Substitutions in an antibody Fv modelled against pyridoxamine 5'-phosphate oxidase

Target, pyridoxamine 5'-phosphate oxidase from Stappiaceae: MGAKEVGLTLTQIEESVWETLHADVQRPGSSFRYLTLCSVDHRQTPKARIVVLRKVDPHKRTLEFHTDTRSPKWRELTGNPSAAVLGYCAETRLQFRFEGHVTLFEPSSDYALTVWSSLPLHTRGTYAGGPPGDELPEPHAPIEALQDQPEGQQGRDRFGIIVFSVTSLDWFKLSRESNVRAQFGYDDNGGLMSSSWVNP

Starting Fv, with heavy (HC) and light (LC) chains each numbered sequentially: VH: EVKLVESGPELKKPGETVKISCKASGFSFTFSIINWVKQAPGKGLKWMGWILVDLDKPTYADDFKGRFAFSLETSASTAYLQINNLKNEDTATYFCARKLLGRVSSDYWGQGTTLTVSS VL: DIVMTQAPATLSVTPGDRVSLSCRASQSIGTLLYWYQQKSHESPRLLLKYASTLASGIPSRFSGSGSGSDFTLTINSVEPEDVGMYYCQNFYSSSTTFGGGTKLEIK

Predicted complex (target, then binder):
């Protein structure tokens, strides 16, 4: 029995990314539940912020995020649907870099209404306040009652869904000896089209 | 082809030390997580913790912080479980089990090492 | 730690029976649950991942359902080789725990 280690396959790596996302989306506090979403504004300025991963479709290769449609990221993605998503886990030293495009589901869409109805009340409450980014005279200033909606439904007209369709995945692993990097390409339906080892 | 081979049965007295080995073949040892699981006679499975091979970083379950140590000999694709100051309740079968980093679908187990601790 | 409770402790069946094994978590764990089979004098074998997805090489008579805190392993038509212990394990928290197991035996 030789001591030679059998190497990872590109198939094993690609599957491991989607399995990791599937697990982490369900674990509060996990590294890949909190992702950096990168967008471009109308002036071609890059923008980035942390978003919470809400759903993963490993067959369509999509990531789902929820947001307030009054936020800058919603306006940016409406004007330019090209996006990147970055995640990093310090415990395993894994980095996932996604490139792709978004599909936006407005609050009145059937999908957004369905998802809204399944949200906990405390989560719904995060959409009841003023527009994200508006100045306040002090922290937690009182919210003006600007809409007439039933209790538990306040903020629904602000609830948007971002579905990010992955076109490429860059997998990067920091290792004690040498770093390892792989890249994967996907078609419009999420089908794996290409996979390769690349220089780290 | 994936294989985890554990060391043979151990018979020990209270207060002694044991070191159980788990030799891996047929997969990427470096990009693996090795779990350790205890099964006392007639009892269920109890997760002891795991070691992230490429970082040589162990994580222990609360009940196994102290007398238990996970270690590696990466050049030999071997993981170790050491138990110090053995007690009668350490009598059990000890399994190693592998997961590739980031995967859950390729969970392979060693055959188990039976440890008997008696005076 | 999350406590995993399995019921019944023992299940005596006739070959061909459809059987269900229960696993309950002390808190919601989403679908982050594994099922294992351990035959006498063998190491455990992974049956189901994420509560409902068959592991590679596992016969289709095994299926799983549930999310949140209540989970079920179903064997559609029990075969004699299915005799053994069945364990659930959560992987929601860093301190993963097993249930106490259900023994499946033939009458």
């Amino acid at each position: 029995m030789g001591a030679k280690e059998v190497g990872l396959t590109l198939t094993q790596i690609e599957e491991s990314v989607w399995e990791t996302l599937h697990a982490d989306v369900q674990r509060p506090g996990s590294s890949f539940r909190y992702l950096t979403l990168c967008s471009v504004d109308h002036r071609q300025t890059p923008k980035a912020r942390i978003v919470v991963l809400r759903k993963v479709d490993p067959h369509k290769r999509t990531l789902e995020f929820h947001t307030d449609t009054r936020s800058p990221k919603w306006r940016e993605l409406t004007g330019n649907p090209s996006a990147a998503v970055l995640g990093y886990c310090a415990e395993t030293r894994l980095q996932f870099r996604f490139e792709g495009h978004v599909t936006l589901f407005e609050p009145s869409s059937d999908y957004a209404l369905t998802v809204w109805s399944s949200l906990p009340l405390h989560t719904r409450g995060t959409y009841a306040g003023g527009p994200p980014g508006d100045e306040l005279p002090e922290p937690h200033a009182p919210i003006e009652a600007l809409q007439d909606q039933p209790e538990g439904q306040q903020g629904r007209d602000r609830f948007g869904i971002i579905v990010f369709s992955v076109t490429s995945l860059d997998w990067f692993k920091l290792s004690r000896e040498s770093n390892v990097r792989a890249q994967f390409g996907y078609d419009d339906n999420g089908g794996l089209m290409s996979s390769s080892w690349v220089n780290p | 082809e994936v294989k985890l081979v554990e060391s043979g049965p151990e018979l020990k007295k209270p207060g002694e030390t044991v070191k159980i080995s788990c030799k891996a073949s047929g997969f990427s040892f470096t990009f693996s997580i090795i779990n350790w699981v205890k099964q006392a006679p007639g009892k269920g499975l109890k997760w002891m913790g795991w070691i992230l091979v490429d970082l040589d970083k162990p994580t222990y379950a609360d009940d196994f912080k102290g007398r238990f140590a996970f270690s590696l000999e990466t050049s030999a694709s071997t993981a170790y479980l050491q138990i110090n100051n053995l007690k009668n309740e350490d009598t059990a079968t000890y399994f190693c089990a592998r997961k590739l980093l980031g995967r859950v679908s390729s969970d392979y187990w060693g055959q188990g090492t039976t440890l008997t601790v008696s005076s | 730690d999350i406590v995993m409770t399995q019921a019944p402790a023992t299940l005596s069946v006739t070959p061909g029976d459809r059987v269900s094994l229960s696993c309950r978590a002390s808190q919601s764990i989403g679908t982050l649950l594994y099922w294992y089979q351990q035959k006498s004098h063998e190491s455990p074998r992974l049956l189901l991942k994420y509560a409902s997805t068959l592991a590679s090489g596992i016969p289709s008579r095994f299926s799983g359902s549930g999310s949140g805190s209540d989970f079920t392993l179903t064997i559609n038509s029990v075969e004699p080789e299915d005799v053994g212990m069945y364990y659930c394990q959560n992987f929601y928290s860093s301190s993963t725990t097993f249930g106490g197991g259900t023994k499946l035996e033939i009458k």

All structures and binding changes described here were predicted by computation, and none was observed experimentally.

1. HC S105A replaced a CDR-H3 serine that grazed target Glu19. After this substitution, predicted affinity was higher, and the variant became the parent sequence. HC Ala105 made no lasting contact with the target, so the contacts did not explain the gain.

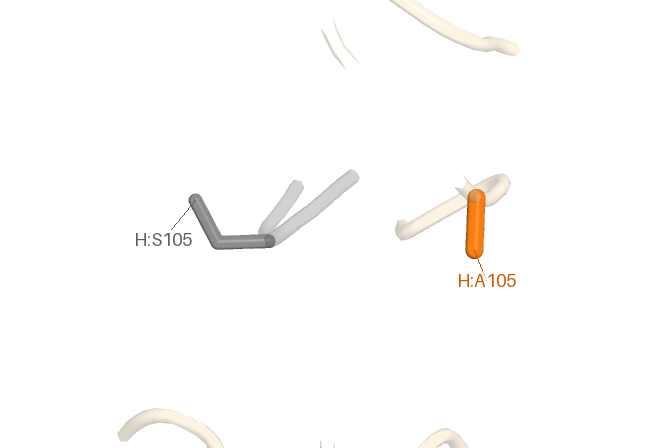
HC S105A, with the old side chain in gray and the new in orange; target residues, blue in these close-ups, are too distant to appear here. In every panel, a dashed line is a polar contact in that particular model; the text goes by what most predictions agree on, which may be fewer bonds.

2. HC L52F and G102R altered a leucine that brushed target Glu91 and Thr92 and a glycine whose backbone hydrogen-bonded to target Thr20. The pair produced much weaker predicted binding and was discarded. The variant could not be placed reliably on the target. Either larger side chain may have crowded the interface.

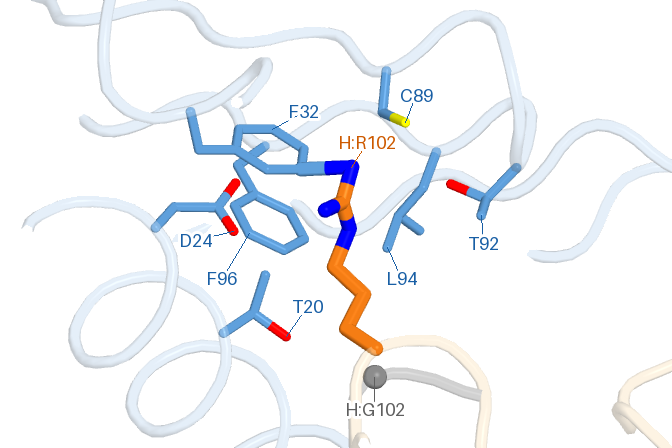
HC G102R with target Thr20, Asp24, Phe32, Cys89, Thr92, Leu94 and Phe96.

3. HC F31L replaced a CDR-H1 ring that lay against target Leu8, Lys173, Ser175 and Val180. With this change, the Fv was predicted to bind worse, and the parent sequence was kept. HC Leu31 only grazed target Trp171, and HC Ser28 lost its backbone hydrogen bond to target Val6. Leucine was probably too small to cover this largely nonpolar patch.

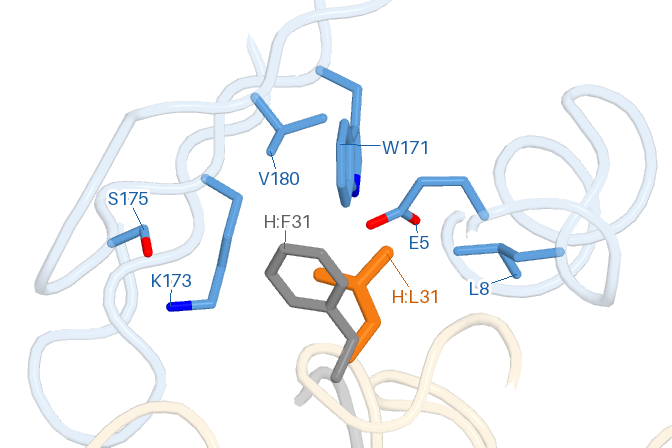
HC F31L with target Glu5, Leu8, Trp171, Lys173, Ser175 and Val180.

4. HC D56N removed an aspartate salt-bridged to target Arg176, and LC F91I replaced a residue whose backbone hydrogen-bonded to target Arg27. For this variant, binding was expected to be weaker than the parent's, and it was dropped. Neutral HC Asn56 made no stable contact, while LC Ile91 kept the backbone bond. Losing either the charge or the ring could have been responsible.

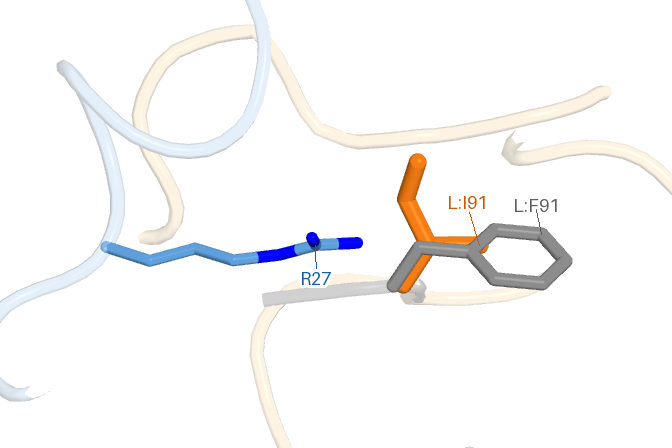
LC F91I with target Arg27.

5. HC S28F and F31V were combined. The serine had hydrogen-bonded to target Glu5 and Val6, and the phenylalanine had covered the patch around target Leu8 and Val180. After these substitutions, predicted affinity was lower, and neither was retained. HC Phe28 rested on target Val6, Leu8 and Val180 without the hydrogen bonds, and HC Val31 made only glancing contacts. The Fv shifted, and HC Val104 lost its backbone bond to target Glu19. The new ring apparently could not make up for these losses.

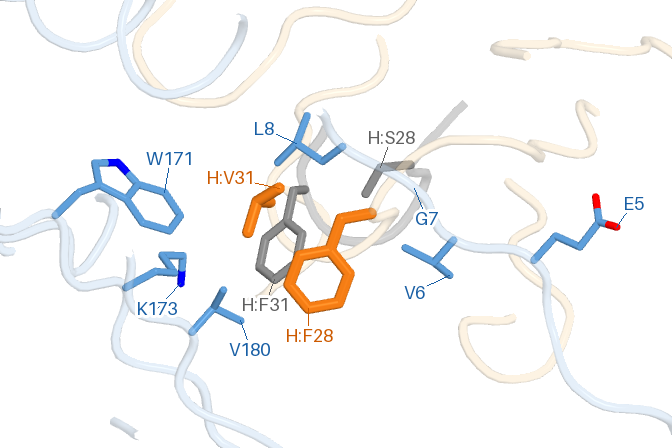
HC S28F and F31V with target Glu5, Val6, Gly7, Leu8, Trp171, Lys173 and Val180.

6. HC S106P changed a CDR-H3 residue with no persistent target contact, and LC I29V shortened one that skimmed target Gln26. Together they produced tighter predicted binding and entered the parent sequence. Contacts at both positions were unchanged. Proline may have stiffened the loop, but neither substitution was tested alone.

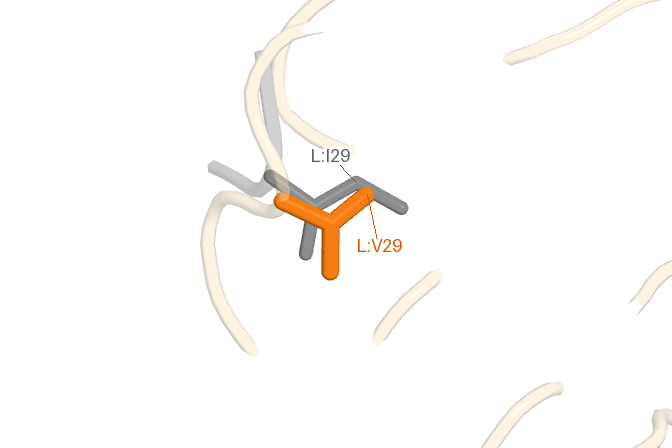
LC I29V, with no target residue near enough to be drawn.

7. HC F31L was paired with HC L101I, which replaced a leucine lying against target Thr92, Leu94 and Lys173. HC Phe31 had contacted target Leu8, Lys173 and Val180. With both changes, the Fv was predicted to bind worse, and the parent stood. HC Ile101 lost target Leu94, HC Leu31 made only slight contacts, and the backbone bond from HC Ser28 to target Val6 disappeared again. The resemblance to variant 3 pointed to the missing ring.

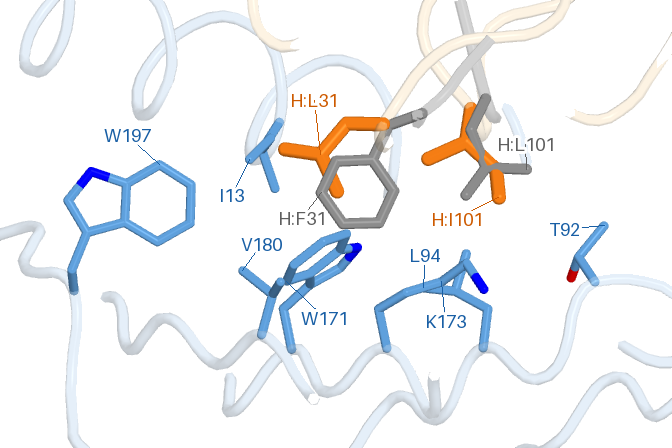
HC L101I and F31L with target Ile13, Thr92, Leu94, Trp171, Lys173, Val180 and Trp197.

8. HC L100F and LC Y50W enlarged a leucine touching target Gln12 and a tyrosine touching target Glu19 and His22. For this variant, binding was expected to be stronger than the parent's, and both substitutions were carried forward. HC Phe100 additionally reached target Leu8, Ile13 and Ser16, LC Trp50 extended to target Ala23, and HC Phe31 gained target Trp171. The broader rings probably buried more of the target's helical surface, although their separate contributions were unresolved.

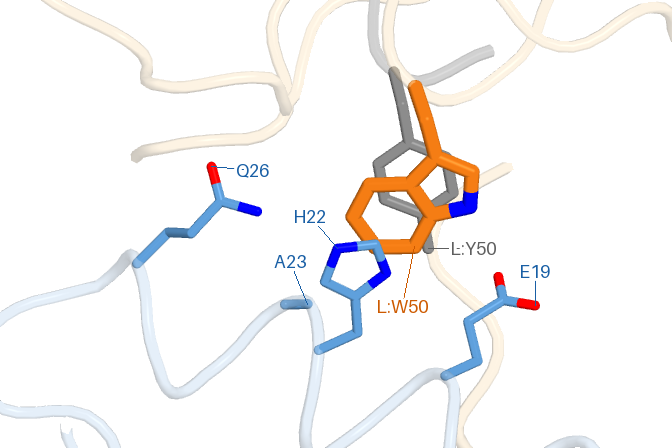
LC Y50W with target Glu19, His22, Ala23 and Gln26.

9. HC G102A added a methyl group to the glycine bonded to target Thr20, and LC L32N replaced a leucine resting on target Ala23, Gln26 and Arg27. After these substitutions, predicted affinity was far lower, and both were discarded. HC Ala102 lost the Thr20 bond, and HC Val104 lost its bond to target Glu19. LC Asn32 hydrogen-bonded to the backbone of target Ala23 but gave up Gln26. Even a methyl may have displaced CDR-H3, though reduced nonpolar contact from the LC could also have contributed.

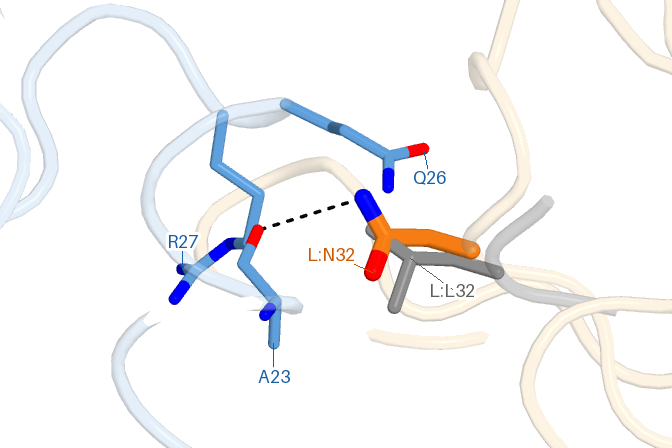
LC L32N with target Ala23, Gln26 and Arg27.

10. HC F100T removed the ring spanning target Leu8, Gln12, Ile13 and Ser16, and HC R103E reversed a charge paired with target Glu15 and Glu19. The combination produced much weaker predicted binding and was not kept. HC Thr100 had no sustained contact, and HC Glu103 only brushed target Glu19. Lost nonpolar contact and repulsion between carboxylates were both plausible causes.

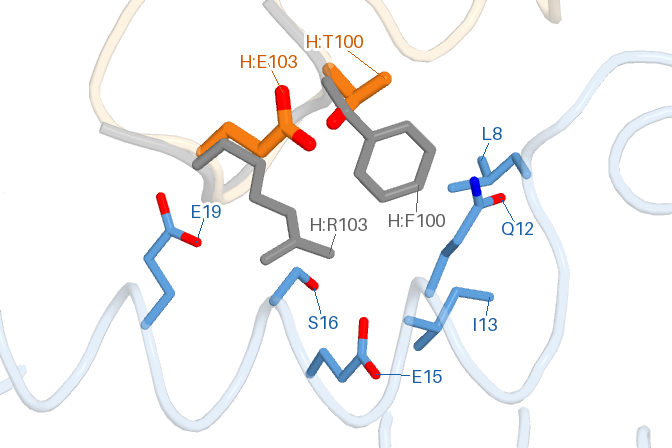
HC R103E and F100T with target Leu8, Gln12, Ile13, Glu15, Ser16 and Glu19.

11. HC G102D and LC F91V changed residues whose backbones bonded to target Thr20 and Arg27, respectively. With these changes, the Fv was predicted to bind far worse, and the parent was retained. Both bonds survived, but HC Asp102 pressed against target Thr20, Thr92 and Leu94, while HC Leu101 lost the latter two. A carboxylate had apparently displaced leucine from a partly hydrophobic site, although the LC substitution may have shared the cost.

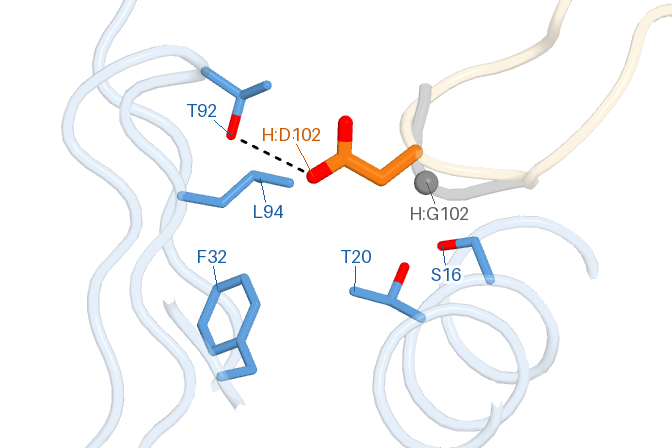
HC G102D with target Ser16, Thr20, Phe32, Thr92 and Leu94.

12. HC L101I alone replaced the leucine contacting target Thr92, Leu94 and Lys173. For this variant, binding was expected to be about on par with the parent's, and leucine was kept. HC Ile101 gave up Lys173 but held Thr92 and Leu94. Either aliphatic isomer seemed to suit the site, further implicating HC F31L in variant 7.

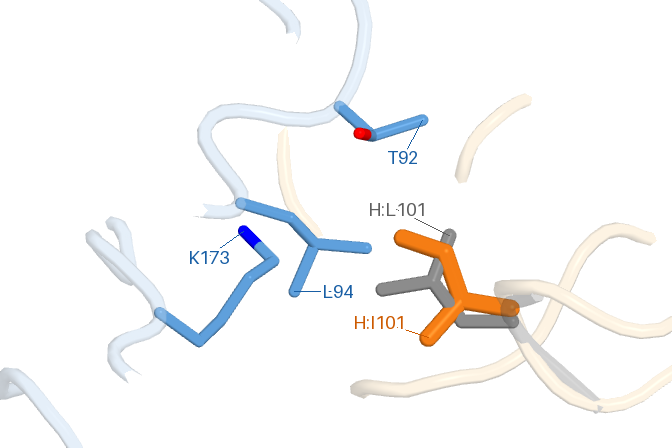
HC L101I with target Thr92, Leu94 and Lys173.

13. HC L52I altered the leucine grazing target Glu91 and Thr92, and LC W50Y reverted the tryptophan lying on target Glu19, His22 and Ala23. After these substitutions, predicted affinity was lower, and the parent stood. HC Ile52 brushed only Glu91, and LC Tyr50 no longer reached Ala23. This was consistent with a benefit from the larger indole ring, without isolating it.

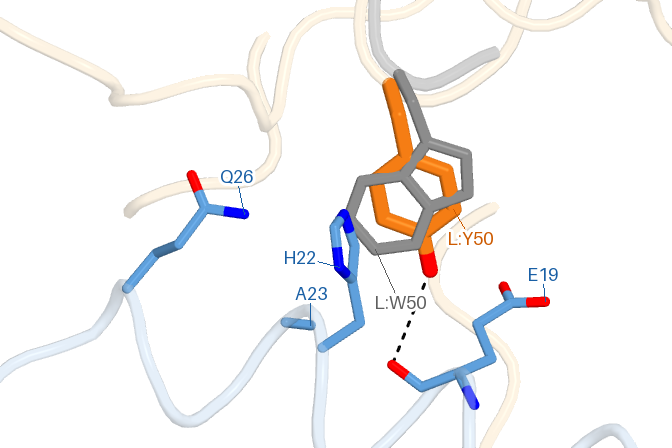
LC W50Y with target Glu19, His22, Ala23 and Gln26.

14. HC R103N replaced the arginine salt-bridged to target Glu15 and Glu19. It left predicted binding essentially unaltered and was not adopted. HC Asn103 still touched Glu19 but formed neither bridge. The ion pairs therefore seemed to add little, perhaps because pairing barely repaid the cost of shedding water. Their loss alone was unlikely to explain variant 10.

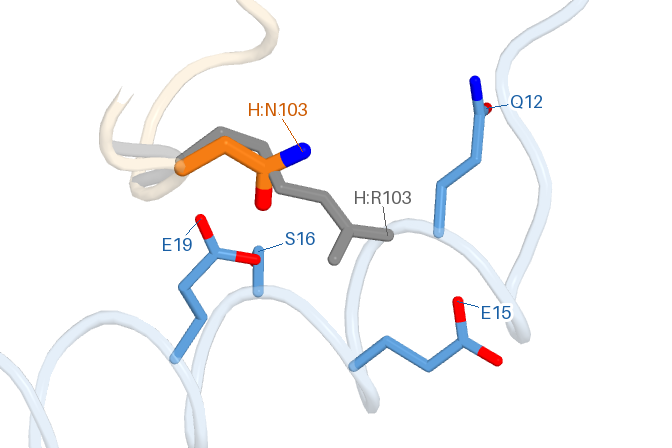
HC R103N with target Gln12, Glu15, Ser16 and Glu19.

15. HC D56Y replaced an aspartate that, in this parent, only skimmed target Arg176. With this change, the Fv was predicted to bind about equally well, and aspartate was kept. HC Tyr56 lay against Arg176, and HC Leu52 and Leu55 made firmer contact with target Thr92. However, HC Asp54 lost its hydrogen bond to target Ser175, and HC Phe31 lost target Trp171. The gains and losses may have cancelled.

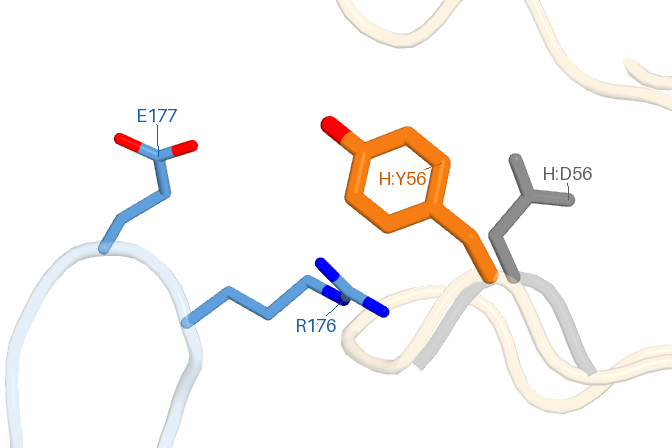
HC D56Y with target Arg176 and Glu177.

The best design was variant 8, carrying HC L100F, S105A and S106P with LC I29V and Y50W. Its interface was modelled with confidence, and it was predicted to bind far better than the starting Fv.

Final sequence: VH: EVKLVESGPELKKPGETVKISCKASGFSFTFSIINWVKQAPGKGLKWMGWILVDLDKPTYADDFKGRFAFSLETSASTAYLQINNLKNEDTATYFCARKFLGRVAPDYWGQGTTLTVSS VL: DIVMTQAPATLSVTPGDRVSLSCRASQSVGTLLYWYQQKSHESPRLLLKWASTLASGIPSRFSGSGSGSDFTLTINSVEPEDVGMYYCQNFYSSSTTFGGGTKLEIK

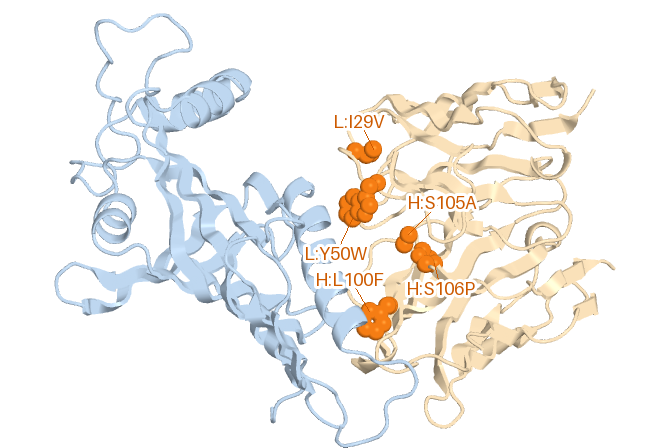
The final complex, with the target in pale blue, the Fv in pale orange and side chains differing from the start as orange spheres.

Overall, the predictions favored large aromatic side chains at the core of the interface: HC Phe31 on target Leu8, Trp171, Lys173 and Val180, HC Phe100 on target Leu8 to Ser16, and LC Trp50 on target Glu19, His22 and Ala23. Leucine or isoleucine suited HC position 101, beside target Thr92 and Leu94. The favored design also kept hydrogen bonds from HC Ser28 to target Glu5 and Val6, from the backbones of HC Gly102 and Val104 to target Thr20 and Glu19, and from LC Thr31 and the LC Phe91 backbone to target Gln26 and Arg27. Ala105 and Pro106 in the HC were retained without steady target contact.

The predictions disfavored smaller side chains at HC position 31. Every variant that replaced HC Gly102 was predicted to bind far worse, though each carried a second substitution. With the same caveat, aliphatic replacements for LC Phe91, a polar residue at LC position 32, threonine at HC position 100 and an acid facing target Glu15 and Glu19 were best avoided. Asparagine at HC position 103 and tyrosine at HC position 56 were tolerated without predicted gain.